An arginine projects from a helix of FlbT, a flagellar biosynthesis repressor from Alphaproteobacteria, offering a binder both a positive charge and a long hydrocarbon stem to lean on. Beside it runs a largely nonpolar stretch of surface, the site approached here by a 65-residue helical minibinder. Every structure and binding effect described below is computed, not measured.

Target sequence: MALVIDLKAGERVIIGEAVVTNGAQRTTLSIEGDVPILREKDILRPEDATTPCKRLYLAVQIMYVTGKASPLHEPYFQLAREIQLAAPSTVPLILEVNRNIIAGSYYRALKAAKRLVDYEAELTGHV

Starting binder: QKLLTDKEVVKIARKALKKIAKSGGGDFSWDILREMIELIKRSESENVFDLLMDILEEFLEERRQ

Co-folded model of the target and the binder:
């Protein structure tokens, strides 16, 4: 069974550890294999990781793309501690991210981290 | 394959950022992400993620001035 992805002209996607850029026309890819895939809309660029939750998201993103948590373990948990201390209401979301990292489910961890980033935006907008 | 020290990572990262900035027509943000992943893989040090983020922030701040 293949995963089918439609790409817009010029759209980028991460497949495995490669950044793939589509050409000048819309195209459809069929991808077979158990490989990380991250659509352009879900990619956080390092220069945009300007908040603690976004920086945490970037760390999880790299875990997902590489399939490895160990190089990111210390920075991830340091960020998680800082976020929890600054905003205790984040604890349930951070626990969800943690559970998925421990289970090796990096895509699920990334989705939970996205919700944490969205939550941070709500907190910052209300303060 | 030889793993990079933190000092080697710093040197490579700064050279890469200058090269990426000079290319102009490339996708600056995507080149940065790809380089960051490669350096993390080659070092496997738990310090490198924060080190690279510090270098990037310093570089971007200099360009705004």
């Amino acid at each position: 069974m293949a995963l089918v992805i439609d790409l817009k002209a010029g759209e980028r996607v991460i497949i495995g550890e490669a950044v793939v850029t589509n050409g000048a026309q819309r195209t459809t890819l069929s991808i077979e294999g158990d490989v990380p895939i991250l659509r352009e809309k879900d990619i956080l660029r390092p220069e945009d990781a300007t908040t603690p939750c976004k920086r945490l998201y970037l760390a999880v993103q790299i875990m997902y793309v590489t399939g490895k948590a160990s190089p990111l373990h210390e920075p991830y948990f340091q960020l998680a501690r800082e976020i929890q201390l600054a905003a205790p209401s984040t604890v349930p979301l951070i626990l969800e991210v943690n559970r998925n990292i421990i289970a090796g489910s990096y895509y699920r961890a990334l989705k939970a981290a996205k919700r944490l980033v969205d939550y941070e935006a709500e907190l910052t907008g209300h303060v | 394959q030889k793993l990079l020290t933190d000092k080697e990572v710093v040197k490579i990262a700064r050279k890469a950022l200058k090269k990426i900035a000079k290319s102009g027509g490339g996708d600056f943000s995507w080149d940065i992400l790809r380089e960051m992943i490669e350096l993390i893989k080659r070092s496997e040090s738990e310090n490198v993620f924060d080190l690279l983020m510090d270098i990037l922030e310093e570089f971007l701040e200099e360009r705004r001035q």

That arginine is the target's R55. The binder's third helix meets it and the surrounding helical surface, while the second helix runs past the target's P46 and reaches its strands around R12. All mutations are in the binder, and each trial builds on the running best, initially the starting design.

## Trial 1: I32A+D50Q

Scored against the running best, I32A+D50Q is predicted to bind far worse. Alanine no longer reaches the target's P46 as I32 does, and neutral Q50 only grazes the target's R55, with which D50 forms a salt bridge. Either loss could be responsible.

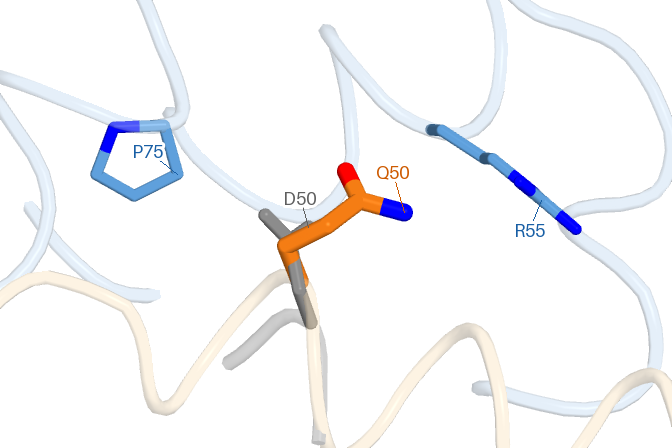
D50Q near the target's R55 and P75, with the old side chain gray, the new one orange and target residues blue. Only one of the repeated predictions is pictured each time, with dashes for its possible hydrogen bonds; a bond that most other predictions lack is treated as absent in the text.

## Trial 2: L33D+D50E

According to the prediction, L33D+D50E makes the binder far worse at holding the target. No reliable pose emerges, so explanations rest on the old contacts. Aspartate would put a charge where L33 covers the target's P46, and the longer E50 might fit R55 poorly.

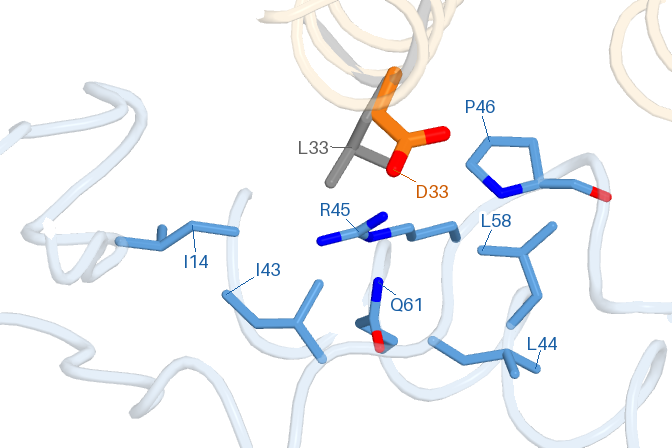
L33D laid onto the earlier pose, near the target's P46, L58 and Q61.

## Trial 3: L33E+E46A

Binding-wise, L33E+E46A is predicted to be essentially unchanged, and it is not kept. E33 still lies against the target's P46 and adds a hydrogen bond to its Q61, so this position can accommodate a charge, perhaps given a long enough stem. A46 removes a negative charge near the target's E74. The binder's D50 loses its salt bridge and M36 loses packing, so gains and losses may cancel.

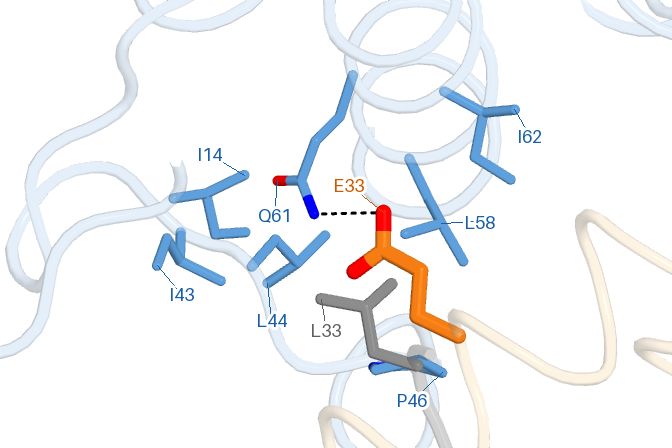
L33E among the target's P46, L58, Q61 and I62.

## Trial 4: W30E+F49W

Here is the computed call for W30E+F49W: binding is far down, with no trustworthy pose. W30 spreads its ring over the target's R12, I14, V19, E40 and I43, a surface glutamate can hardly cover. F49 nestles among the target's R55, L58, A59, I62, L72 and P75, where tryptophan may be too bulky.

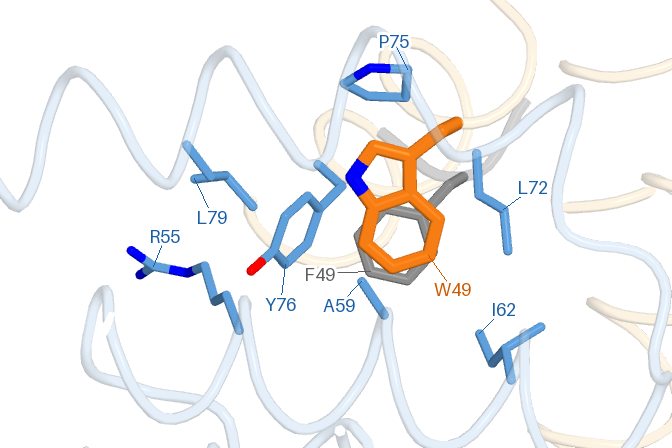
F49W among the target's R55, A59, I62, L72 and P75.

## Trial 5: D27N+M36E

The D27N+M36E variant shows greatly reduced binding in the model, which cannot place it with confidence. Asparagine gives up the charge that pairs D27 with the target's R12. Glutamate would push a charge against the target's nonpolar P46, L58 and I62, where M36 rests, and burying a charge is usually costly.

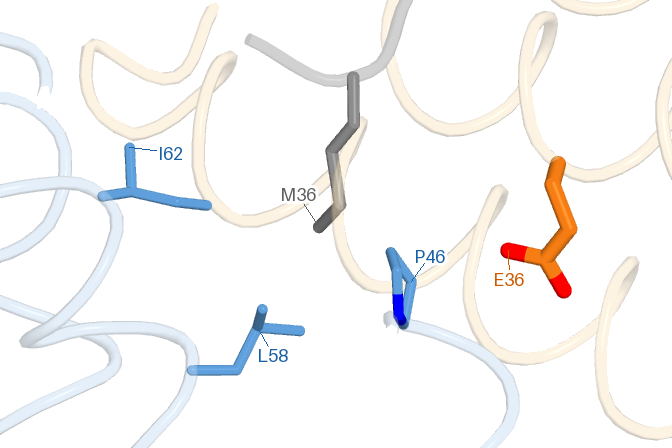
M36E laid onto the earlier pose, beside the target's P46, L58 and I62.

## Trial 6: S29Q+F49L

Against the running best, the predicted binding of S29Q+F49L is judged far worse, and its pose is uncertain. S29 touches the target's R45 and hydrogen-bonds to its E47, a spot that glutamine may crowd. Leucine keeps position 49 nonpolar but probably fills the hollow less well than a flat ring.

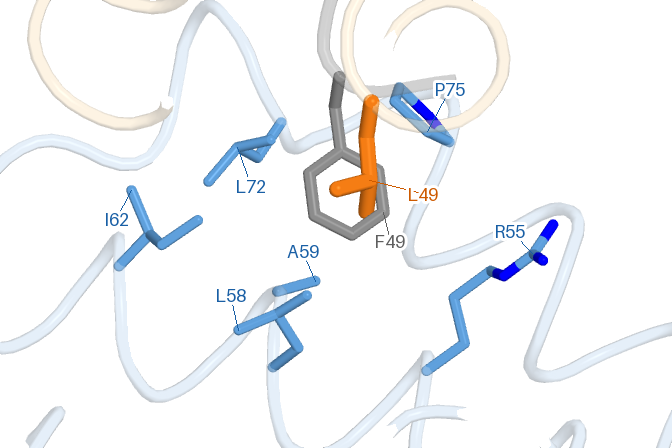
F49L among the target's R55, L58, A59, I62, L72 and P75.

## Trial 7: M36Q+D50E

The prediction is that M36Q+D50E leaves the binder far less able to hold the target. No dependable pose is found. Glutamine is about as long as methionine but would bring a polar tip to the target's P46, L58 and I62. D50E, facing the target's R55, is shared with trial 2 and could equally be the cause.

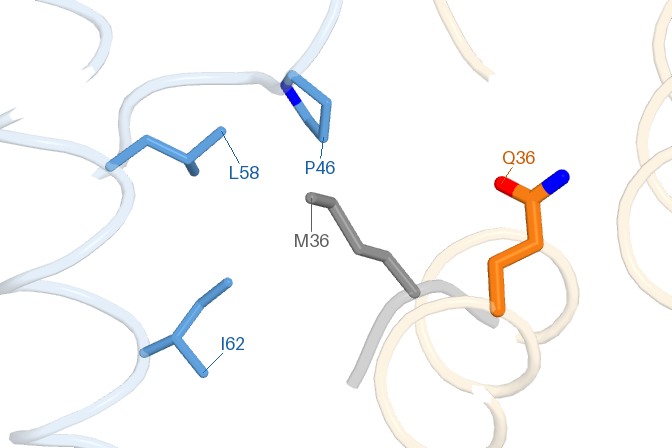
M36Q laid onto the earlier pose, beside the target's P46, L58 and I62.

## Trial 8: E44R+L60R

In modelled binding, E44R+L60R is impaired. E44 only brushes the target's K68, and R44 finds no steady partner. R60 moves to the target's T50, leaving the E47 that L60 lies against, and the binder's S29 and L56 also lose hold of E47. A nearby opposite charge evidently does not guarantee a salt bridge.

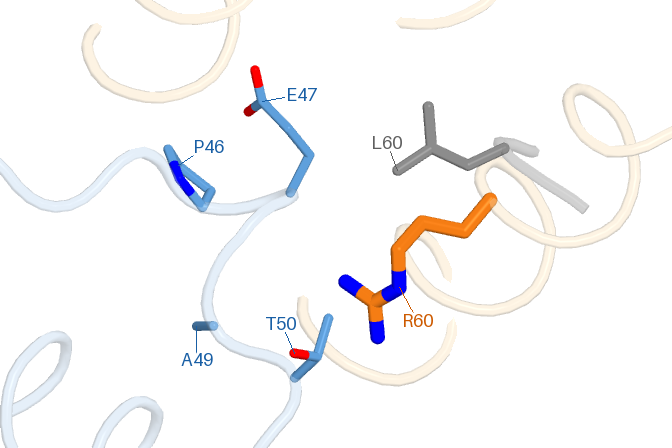
L60R near the target's P46, E47, A49 and T50.

## Trial 9: G26D+S29G

For G26D+S29G, the prediction is that binding is far up, and this variant becomes the running best. D26 lightly touches the target's R12 and R45, where G26 has no steady contact, and its negative charge should suit them. G29 gives up serine's hydrogen bond to the target's E47, while the binder's W30 gains packing on R45. Better charge matching or a closer approach could explain the gain, but the two mutations cannot be separated.

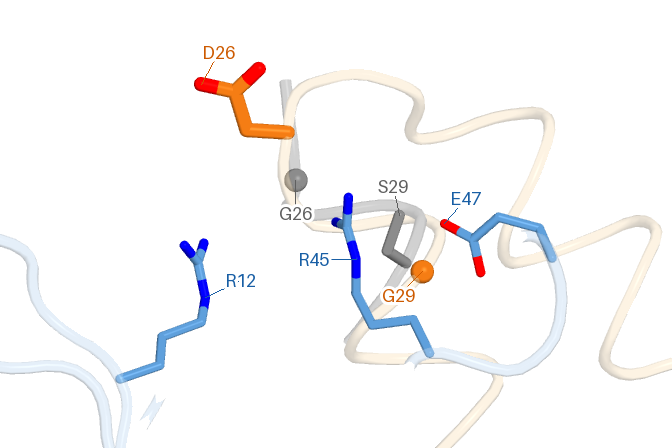
G26D and S29G near the target's R12, R45 and E47.

## Trial 10: V9I+E44D

The V9I+E44D variant shows about the same predicted binding and is set aside. Position 9, in the binder's first helix, has no steady target contact with either side chain. In the running best, E44 now forms a salt bridge with the target's K68, which the shorter D44 loses. That bridge seems to matter little.

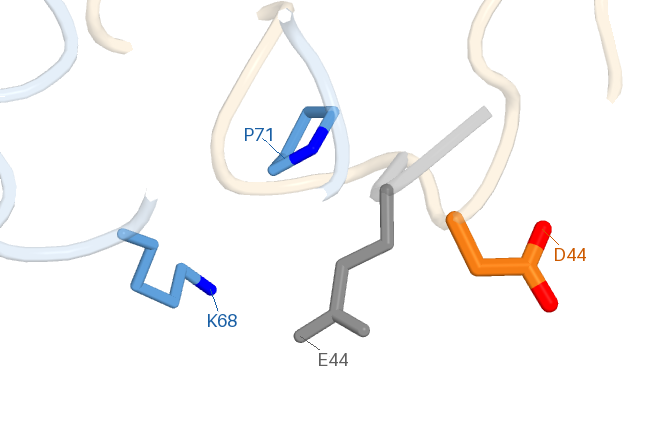
E44D near the target's K68 and P71.

## Trial 11: V9I+S43T

Compared with the running best, V9I+S43T is predicted to bind better, and both mutations are carried forward. I9 again stays clear of the target. T43 grazes the target's K68 and P71, where S43 makes no steady contact, and the binder's K41 gains a backbone hydrogen bond to K68. Threonine may settle this loop, though a contribution from I9 cannot be excluded.

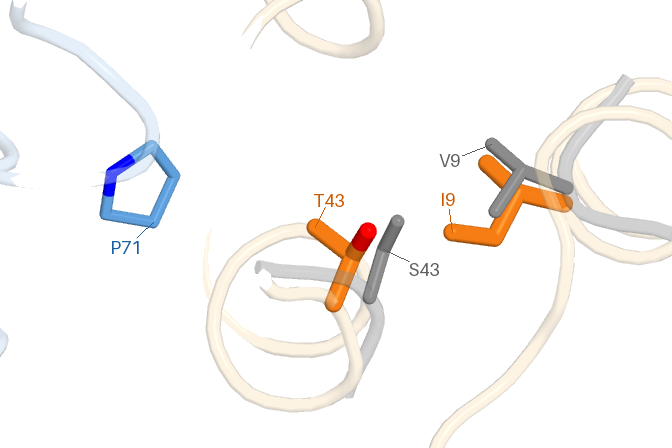
S43T and V9I, with the target's P71.

## Trial 12: E44Q+F49I

According to the model, E44Q+F49I makes the binder much worse at holding the target, leaving no credible pose. E44 has no steady contact in the current running best, so suspicion falls on position 49. Branched isoleucine probably cannot reproduce phenylalanine's fit between the target's R55 and P75.

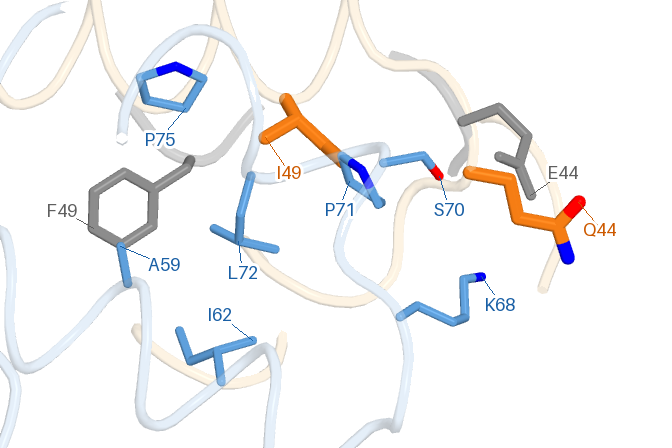
F49I and E44Q laid onto the earlier pose, near the target's I62, K68, L72 and P75.

## Trial 13: E35L+M36F

Predicted binding for E35L+M36F is about unchanged, so the running best stands. Position 35 has no steady target contact before or after. F36 rests on the target's P46 and I62 just as M36 does, suggesting room for a larger nonpolar group, though no reward for one.

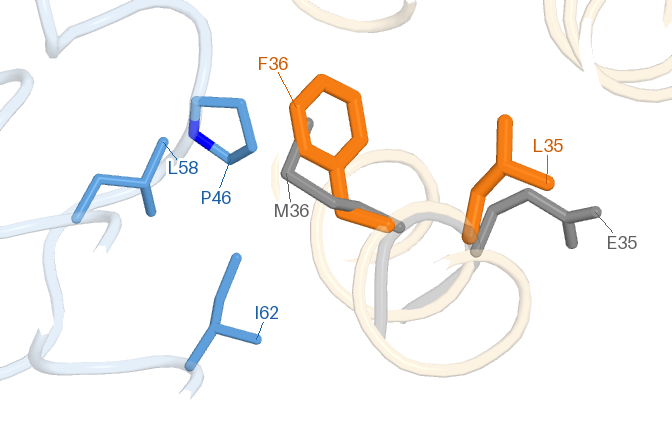
M36F and E35L, with the target's P46, L58 and I62.

## Trial 14: F49K+D50A

The model's call for F49K+D50A is that binding is sharply down, with no convincing pose. Lysine would bring a positive charge into F49's nonpolar hollow, next to the target's R55. Alanine simultaneously removes D50's salt bridge to that arginine.

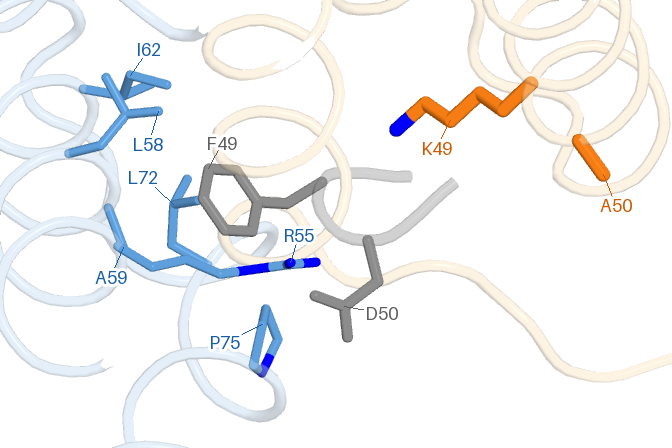
F49K and D50A laid onto the earlier pose, near the target's R55, L58, I62 and L72.

## Trial 15: K41R+L56I

The K41R+L56I variant shows little change in computed binding and is not adopted. R41 loses lysine's salt bridge to the target's E17 but still touches it, adds T66 and keeps the backbone hydrogen bond to K68. I56 holds the target's P46 but lets go of E47. These conservative swaps appear to trade minor contacts.

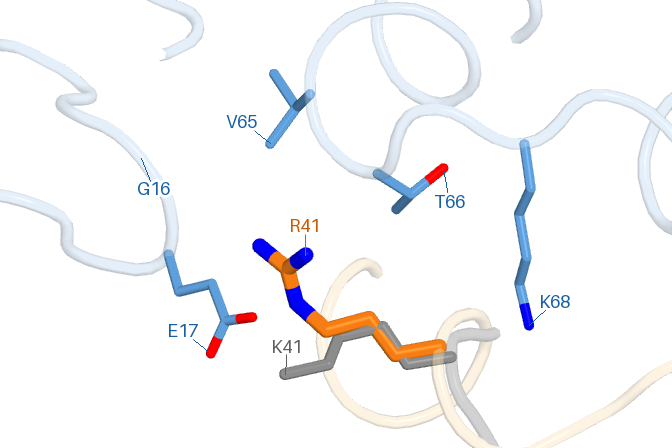
K41R near the target's E17, V65, T66 and K68.

## Trial 16: G29Y+M36L

Scored against the running best, G29Y+M36L is expected to bind far worse. Y29 lies against the target's R45 and E47, which glycine only skims, while the binder's W30 loses R45 and picks up V19. L36 keeps methionine's contacts with the target's P46 and I62. The tyrosine may displace W30, although leucine's branched shape could also hurt.

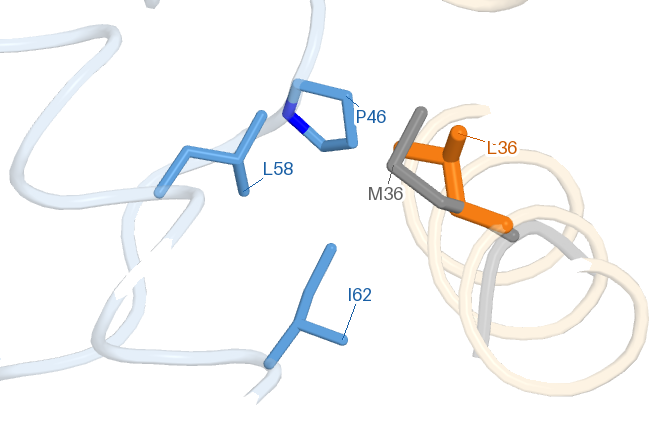
M36L beside the target's P46, L58 and I62.

## Trial 17: W30S+F49E

By prediction, W30S+F49E makes the binder far worse at holding the target, and no pose can be trusted. Serine is too small to replace W30 across the target's R12, E40, I43 and R45. Glutamate would place a charge in the hollow lined by the target's L58, I62 and L72.

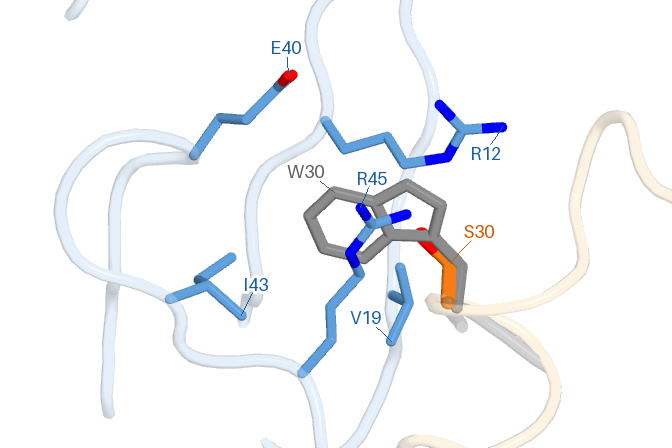
W30S laid onto the earlier pose, near the target's R12, V19, E40, I43 and R45.

## The design and its site

The best design carries V9I+G26D+S29G+S43T, from trials 9 and 11. It is predicted to bind far better than the start, with a confidently modelled interface.

Final binder: QKLLTDKEIVKIARKALKKIAKSGGDDFGWDILREMIELIKRTESENVFDLLMDILEEFLEERRQ

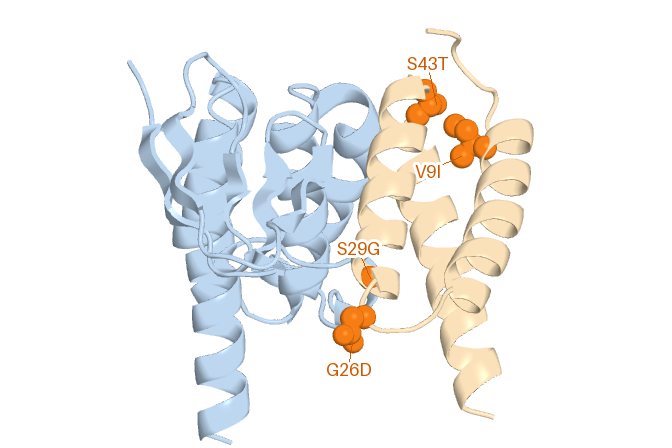
The final complex, with the target pale blue, the binder pale orange and side chains that differ from the start as orange spheres.

The predictions favor two aromatic anchors on the binder: F49 in the hollow beside the target's R55, and W30 across its R12, E40, I43 and R45. Every variant replacing either fares far worse, although each carries a second mutation. Between the anchors, the binder's I32, L33, M36 and L56 cover the target's P46. Position 36 appears to want a nonpolar side chain such as methionine or phenylalanine, while position 33 can tolerate glutamate.

Around this core, the predictions favor acidic binder residues facing the target's arginines: D26 and D27 near R12, and D50 and E57 near R55. They also favor glycine at binder position 29 and threonine at 43, each adopted as part of a pair. Binder positions 35, 41 and 44 look more forgiving. They argue against replacing either aromatic anchor or D50, putting a polar group at 36, adding bulk at 29, or combining arginines at 44 and 60.